User: The target is a DUF6922 domain-containing protein from the Patescibacteria group.

Target sequence: MIKQSKAKLDKTLFWDIDINDLDFKKNTRFIVSRVLQWGDMEDYQQIKKYYGLSKIKNIAPKVKYLDRKSLNFWSQVFNIPKNKFLCFKTHLNKKQSAFLAR

Starting minibinder: GRVLDARHTLDADGTHRNTVRLLLDDGTRMRVDLIWREDDPDGEVEIEQTIEQAPDPRARYRVAAIVRDDHIMIPVIDANDNFNGFRIPLN

A model of the two together, with the target as the first chain:
């Protein structure tokens, strides 16, 4: 239980900050978002152990940026329909916006 | 878990197929076929799973896959949301 005070994440996920300044309780949404966007399976297992599946499943649909294949991937992993994700609407709007902006 | 075997083909039309045999932590042996398009960078990976041998014949799994620059990630998730993560090199 002693090592449950923080998750062991690949520091390349946080290229723009000093990882020692990262607060796992305060920055939960940021950390989860980075892992879902660019993390490996080991990073996901670490945040699952630290935060629990329920908290991650609550955050995942609210992540601002997931490309189409990442959206499909995490939809399958969490068993959450793609249309429940914020970025599903963004992908539809990008197609419509590109057409109308001609 | 452990990857027992991994094979890859690329057809002239740009279709990749990865055939992977996995040994899960519970002793299940599974074949996963992944079909994906080189020319659709945002495209979904088509996934076909086959249970080849299982200690519990009622076991069911979800399989997901995503192609990254140098590998494919393949989580296999059981009914309790327990997680076997597999990685296949693309080289």
């Amino acid at each position: 239980m002693i090592k449950q005070s923080k998750a062991k994440l690949d520091k390349t996920l946080f290229w723009d900050i000093d990882i020692n300044d990262l607060d796992f309780k305060k920055n939960t949404r940021f950390i989860v978002s980075r892992v879902l966007q660019w993390g490996d399976m080991e990073d996901y297992q670490q945040i699952k152990k630290y935060y629990g599946l329920s908290k991650i499943k609550n955050i995942a649909p609210k992540v601002k940026y997931l490309d189409r294949k990442s959206l499909n991937f995490w939809s399958q992993v969490f068993n959450i329909p793609k249309n429940k994700f914020l970025c599903f609407k963004t992908h539809l709007n990008k197609k419509q916006s590109a057409f109308l902006a001609r | 878990g452990r990857v027992l075997d991994a094979r890859h083909t690329l057809d002239a039309d740009g279709t990749h197929r990865n055939t992977v045999r996995l040994l899960l932590d519970d002793g299940t042996r599974m074949r996963v076929d992944l079909i994906w398009r080189e020319d659709d960078p945002d495209g979904e990976v088509e996934i076909e799973q086959t249970i080849e041998q299982a200690p519990d014949p009622r076991a069911r799994y979800r399989v997901a896959a995503i192609v990254r620059d140098d590998h494919i990630m393949i989580p296999v998730i059981d009914a309790n949301d327990n997680f076997n993560g597999f990685r296949i090199p693309l080289n």

All structures and binding outcomes here come from computed models of the complex, not from measurements.

The first design makes binder replacements R62D, R68K and P75K. R62 hydrogen-bonds to the target's backbone at Q76 and V77, R68 does so at G39, and P75 rests against target M41 and F73. What happens?

Expert: It is a far poorer predicted binder, with no reliable binding arrangement, so the start remains the running best. Lysine at 75 may be too polar for its hydrophobic neighbors.

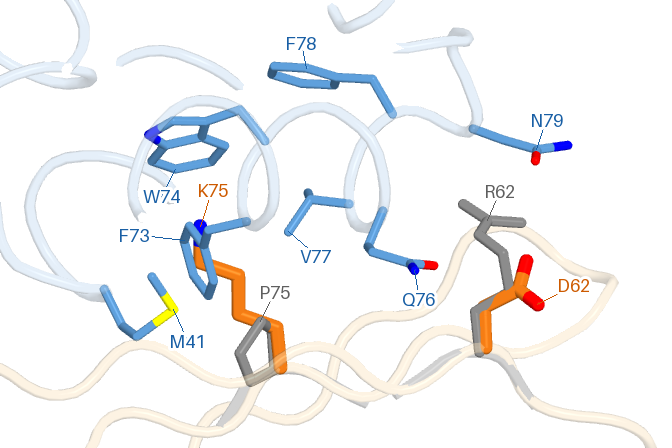
P75K and R62D overlaid on the earlier pose near target M41, F73, Q76 and V77, with old side chains gray, new ones orange and target residues blue. Each close-up shows one of several predicted models, with close polar atoms joined by dashes; the text follows the consensus of the predictions, so the two can differ.

User: What about D42W, G43D and E44Y in the binder's loop? D42 contacts target R68, G43 grazes the target, and E44 touches target N72 and pairs with K82.

Expert: Predicted binding is about level, and the running best stays. W42 meets the target's stretch from H91 to F99, D43 meets R68, K69 and N72, and Y44 meets R102. These gains may only offset lost salt bridges.

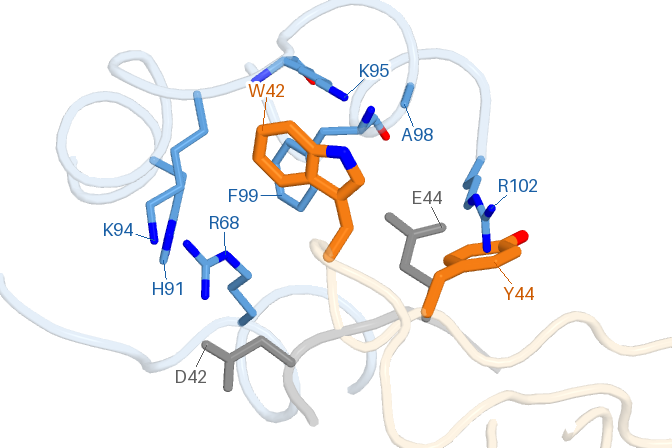
D42W and E44Y near target H91, F99 and R102, with the old binder overlaid on the new pose.

User: And E44N, A65D and I66L? E44 pairs with target K82, while on the binder's strand A65 skims target F73 and I66 lies against K69 and F73.

Expert: This is a poorer predicted binder. L66 keeps its contacts, but N44 loses the salt bridge and binder V67 loses its backbone bond to target K69. Aspartate, a weak strand former, may unsettle this segment.

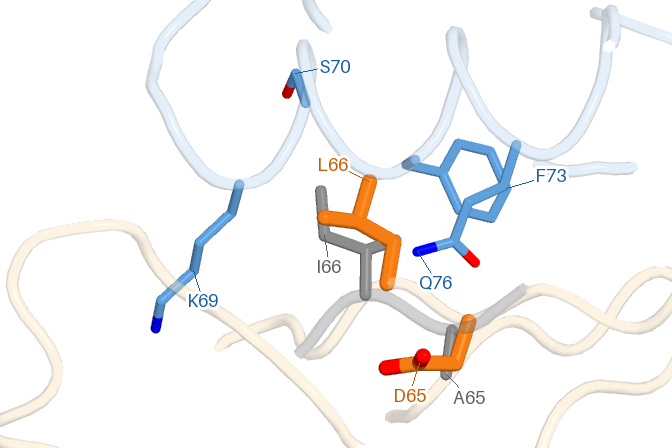
I66L and A65D beside target K69, F73 and Q76.

User: How do A65R, M73V and N82D fare? M73 sits against target D40 and M41; A65 and N82 only brush target F73 and K48.

Expert: They give a far poorer predicted binder that finds no dependable placement. Valine may be too short to cover target M41, though two charges change as well.

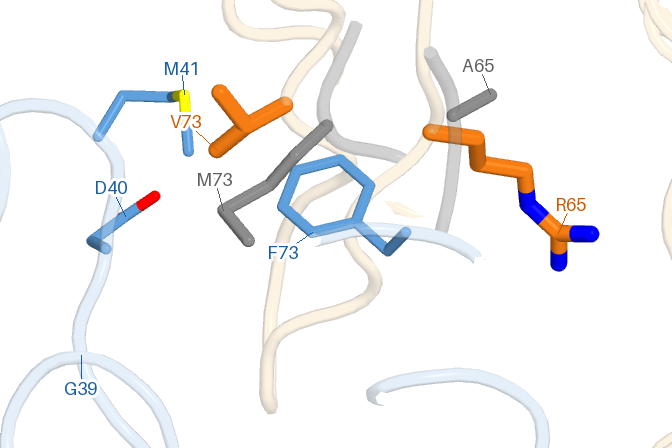
M73V and A65R overlaid on the earlier pose near target D40, M41 and F73.

User: Suppose we take R62Q, A64M and M73Y. R62 bonds to the target's backbone, A64 faces target F73, and M73 covers D40 and M41.

Expert: Again the design is a far poorer predicted binder, and its position is uncertain. Methionine may not fit where alanine approaches the target's helix.

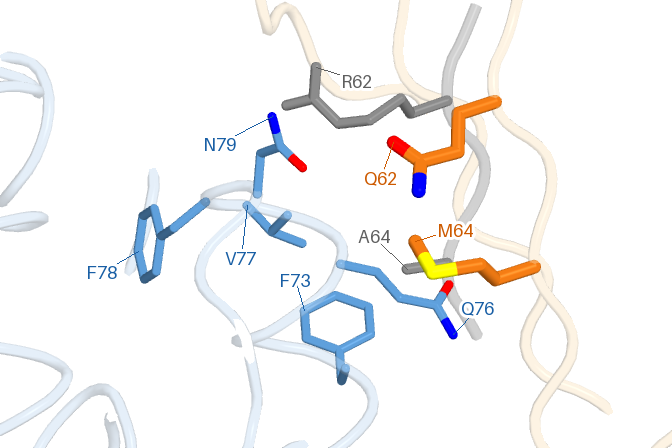
R62Q and A64M near target F73, Q76 and V77.

User: What of E44T, A64L and A65L? E44 pairs with target K82, and both alanines lie by target F73, A65 only loosely.

Expert: A far poorer predicted binder results, without a trustworthy pose. A second bulky residue at 64 suggests crowding, but neither was tried alone.

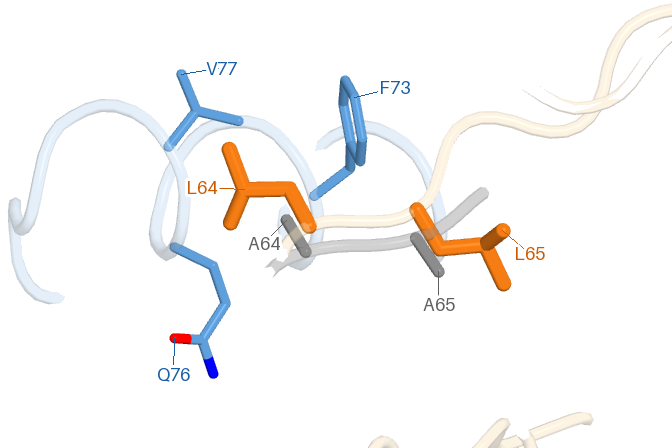
A64L and A65L overlaid on the earlier pose beside target F73, Q76 and V77.

User: Consider P41D, R68N and M73I. P41 makes a backbone bond to target K69, R68 bonds to G39, and M73 touches D40 and M41.

Expert: That makes a poorer predicted binder. Both hydrogen bonds disappear, and I73 keeps only target M41. Asparagine probably lacks the reach to bond to the target's loop.

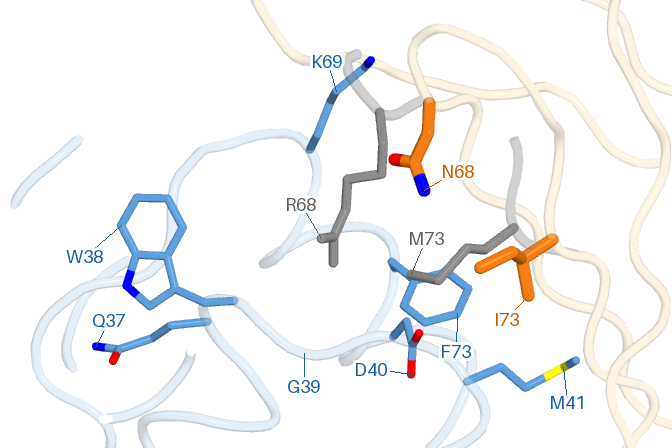
M73I and R68N near target G39, D40, M41 and K69.

User: And G43S, A65E and F83Y? G43 and A65 hardly meet the target, while F83 nestles against target M41, Y44 and Q45.

Expert: The models give a far poorer predicted binder with no settled pose. Tyrosine's hydroxyl may suit that patch badly, though the other replacements could contribute.

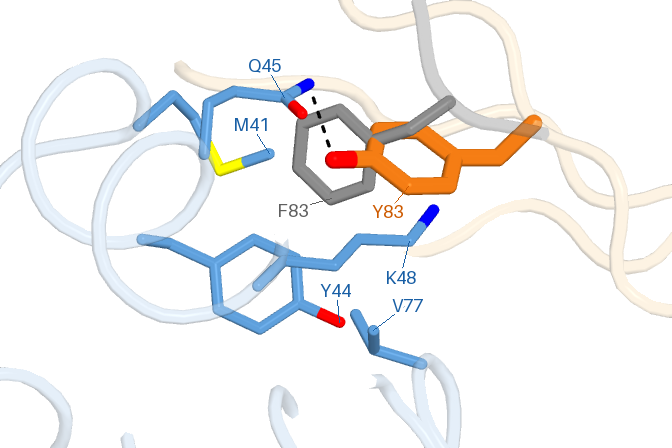
F83Y beside target M41, Y44 and Q45.

User: What about D42S, H71Y and F83L? D42 touches target R68 but sits near the like-charged D67, H71 grazes target D40, and F83 contacts M41, Y44 and Q45.

Expert: This is a better predicted binder and becomes the running best, carrying all three forward. Y71 hydrogen-bonds to target D40, L83 still covers M41 and Y44, and S42 removes a likely repulsion. Together these seem to outweigh the lost salt bridge between binder D40 and target R68.

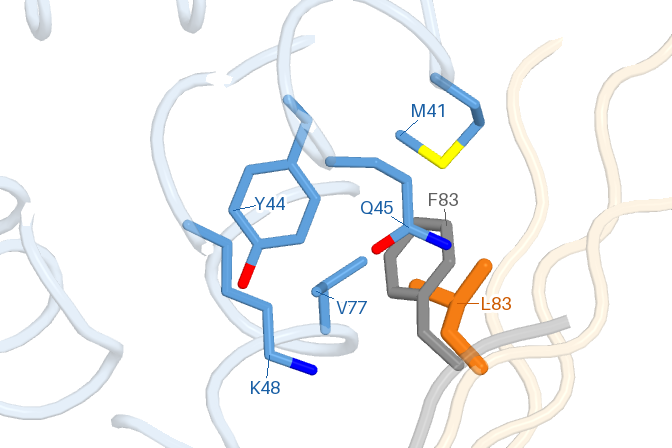
F83L beside target M41, Y44 and Q45.

User: From there, how about P41E, V67I and L83Y? P41 now skims target R68, V67 makes a backbone bond to K69, and L83 covers M41 and Y44.

Expert: It is a far poorer predicted binder, and cannot be placed reliably. Tyrosine at 83 again accompanies a large drop, hinting that the site dislikes a polar tip.

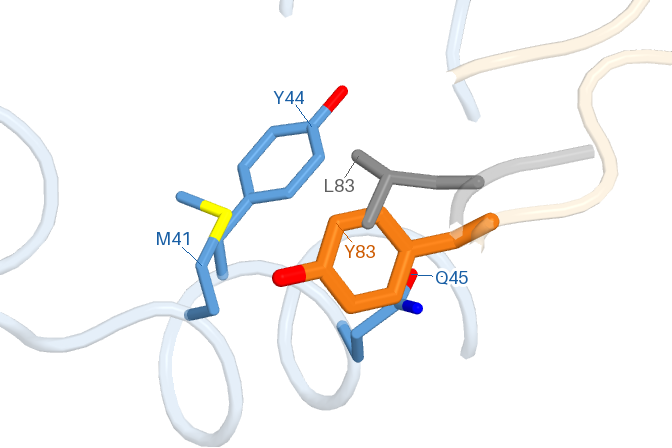
L83Y overlaid on the earlier pose near target M41, Y44 and Q45.

User: And V67S, D81F and L83Q? V67 bonds to target K69, D81 pairs with K48 and touches L53, and L83 covers M41 and Y44.

Expert: These also yield a far poorer predicted binder. Q83 scarcely reaches its patch, F81 forfeits the salt bridge, and S67 contacts target F99 and L100 instead of K69. Lost hydrophobic cover at 83 plausibly contributes.

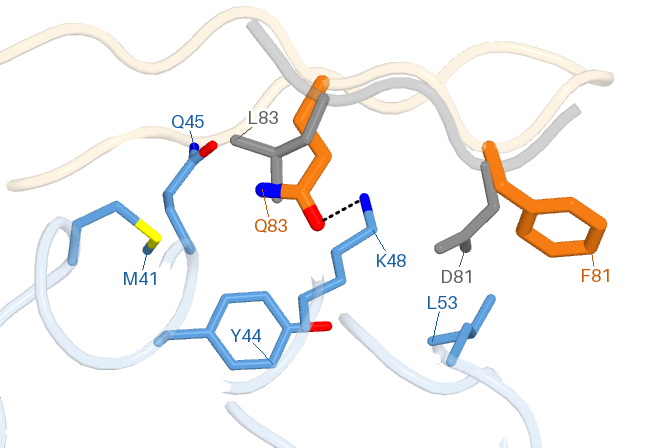
D81F and L83Q near target M41, Y44, K48 and L53.

User: What do G43A, R62E and I66T do? G43 brushes target K69 and N72, R62 bonds to the backbone of V77, and I66 leans on K69 and F73.

Expert: They make a far poorer predicted binder, with no credible pose. Threonine offers target F73 less hydrophobic surface, and glutamate may be repelled by the backbone oxygens at the helix end.

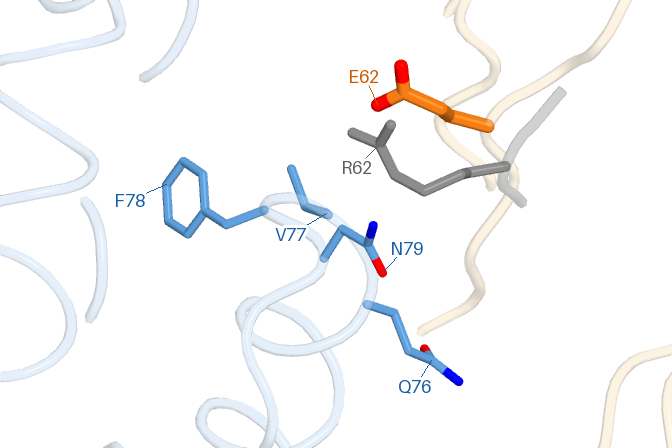
R62E overlaid on the earlier pose near target Q76, V77 and N79.

User: What if R62E comes with E44M and D81S? R62 bonds to target V77, while E44 and D81 form salt bridges with target K82 and K48.

Expert: This too is a far poorer predicted binder whose placement is unresolved. The shared negative charge at 62 is a suspect, though unproven.

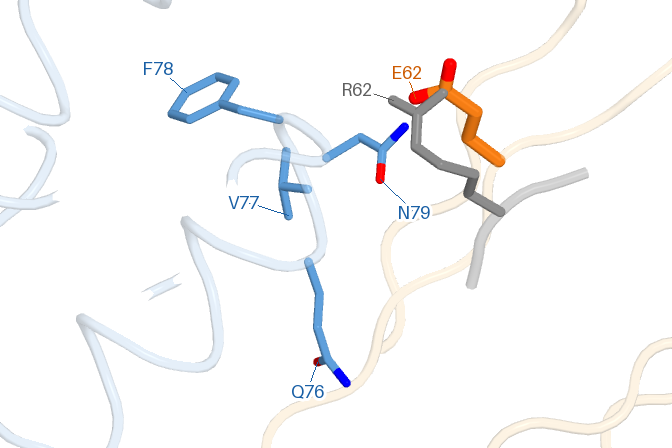
R62E near target Q76, V77 and N79.

User: How about E44L, P75F and N84D? E44 pairs with target K82, P75 touches M41 and F73, and N84 has no consistent contact.

Expert: The design is a better predicted binder, and all three replacements enter the running best. F75 contacts target M41, Y44, F73, W74 and V77, while L44 only grazes N72 and D84 makes no lasting contact. Filling that hydrophobic pocket is the likeliest gain, despite lost salt bridges to target K82 and K48.

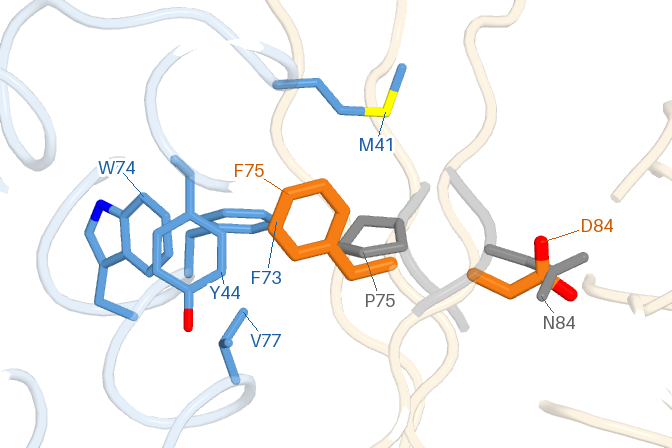
P75F and N84D, with target M41, Y44, F73, W74 and V77.

User: And R62A, V63L and F86L? R62 bonds to the target's backbone at Q76 and V77; V63 and F86 just skim target Q76 and M41.

Expert: It is neither a better nor a poorer predicted binder, so the running best stands. The leucines remain peripheral and A62 loses contact. Arginine thus seems dispensable here, and the earlier drops may reflect its substitutes or the accompanying replacements.

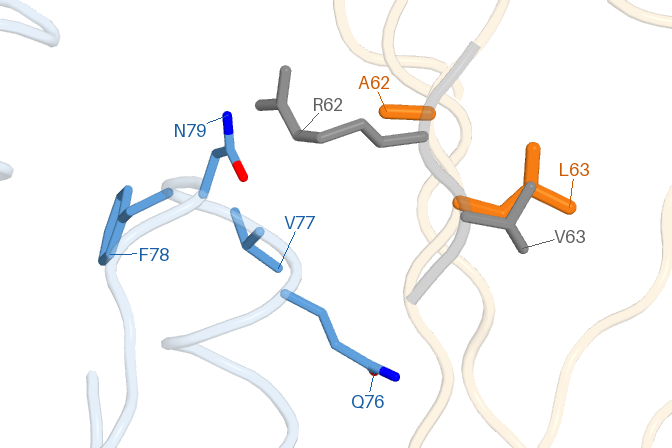
R62A and V63L near target Q76, V77 and N79.

User: What about A64T, F75Y and I77N? A64 lies against target F73, Q76 and V77, F75 fills the pocket, and I77 touches target V77.

Expert: The result is a far poorer predicted binder lacking a reliable pose. Each replacement puts a polar group against hydrophobic surface, which probably costs water interactions without supplying a partner.

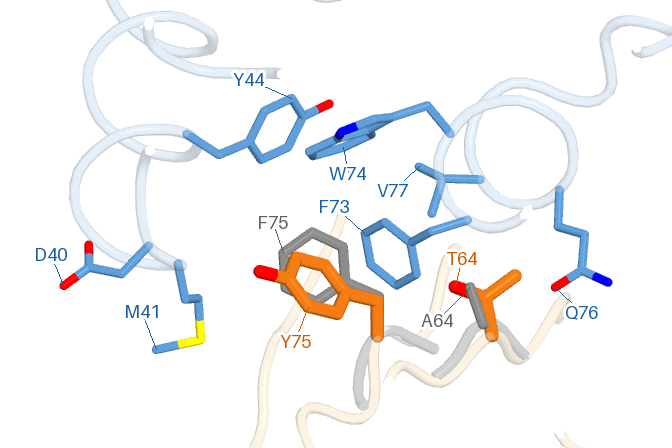
F75Y and A64T among target M41, Y44, F73, W74 and V77.

User: And Y71F, I77V and D81S? Y71 hydrogen-bonds to target D40, I77 touches target V77, and D81 contacts K48 and L53.

Expert: Predicted binding hardly changes, and these are not kept. F71 rests against target D40, while positions 77 and 81 mostly lose contact. New bonds from binder R68 to the target's backbone at L36 and Q37 may compensate.

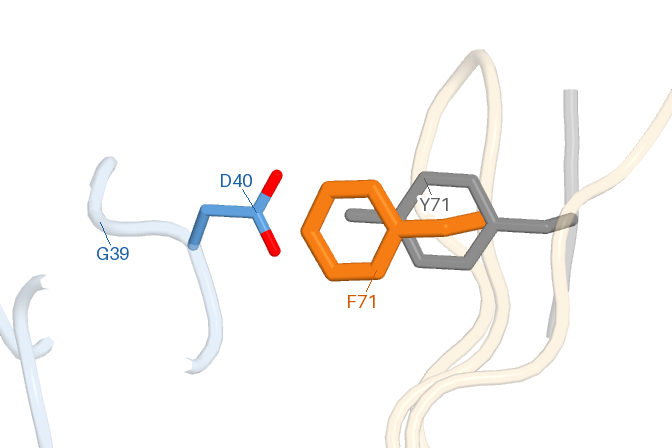
Y71F beside target G39 and D40.

User: How do L44I, R62K and R68P fare? L44 grazes target N72, R62 bonds to Q76 and V77, and R68 bonds to G39 and pairs with D40.

Expert: They produce a poorer predicted binder. I44 stays peripheral and K62 keeps the backbone bonds, but P68 loses both interactions, making it the likeliest cause.

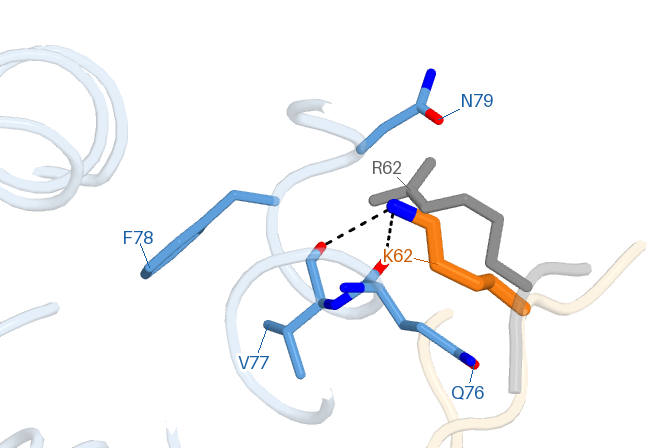
R62K near target Q76, V77 and N79.

User: What about R68H, I77W and R87V? R68 engages target G39 and D40, I77 touches target V77, and R87 forms salt bridges with D40 and E42.

Expert: This is a far poorer predicted binder, with no convincing pose. Removing both arginines likely leaves the target's acidic patch unmatched, and tryptophan may crowd its helix.

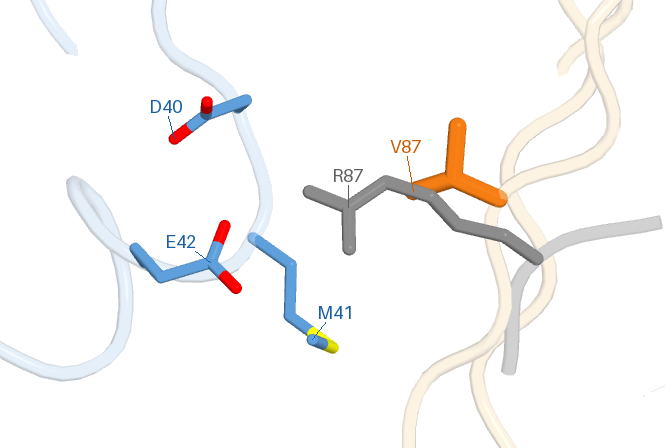
R87V near target D40, M41 and E42.

User: Which design is best overall, and what does this target want?

Expert: The best combines D42S, E44L, H71Y, P75F, F83L and N84D. It is a far better predicted binder than the start, with a confidently modeled interface.

Final sequence: GRVLDARHTLDADGTHRNTVRLLLDDGTRMRVDLIWREDDPSGLVEIEQTIEQAPDPRARYRVAAIVRDDYIMIFVIDANDNLDGFRIPLN

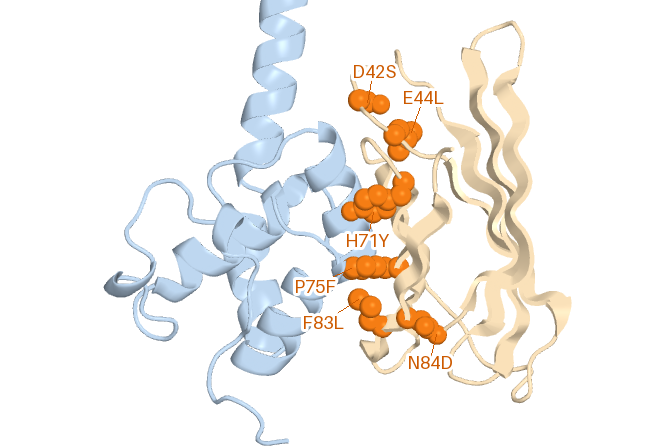
The final complex, with the target pale blue, the binder pale orange and side chains that differ from the start as orange spheres.

The predictions favor hydrophobic binder side chains over the target's M41, Y44, F73, W74 and V77: phenylalanine at 75 in the pocket, surrounded by M73, I66, I77 and L83, with a small alanine at 64. At the rim, they favor binder R68 and R87 facing target D40 and E42, and an aromatic residue at 71, whose hydroxyl appears optional. Binder R62 and D81 add contacts but seem replaceable.

They disfavor polar or charged groups at 75 and 83, larger residues at 64, negative charge at 62 and loss of R68; every design replacing A65 or M73 is also a poorer predicted binder. Because replacements always come in groups, these preferences for individual positions remain inferences.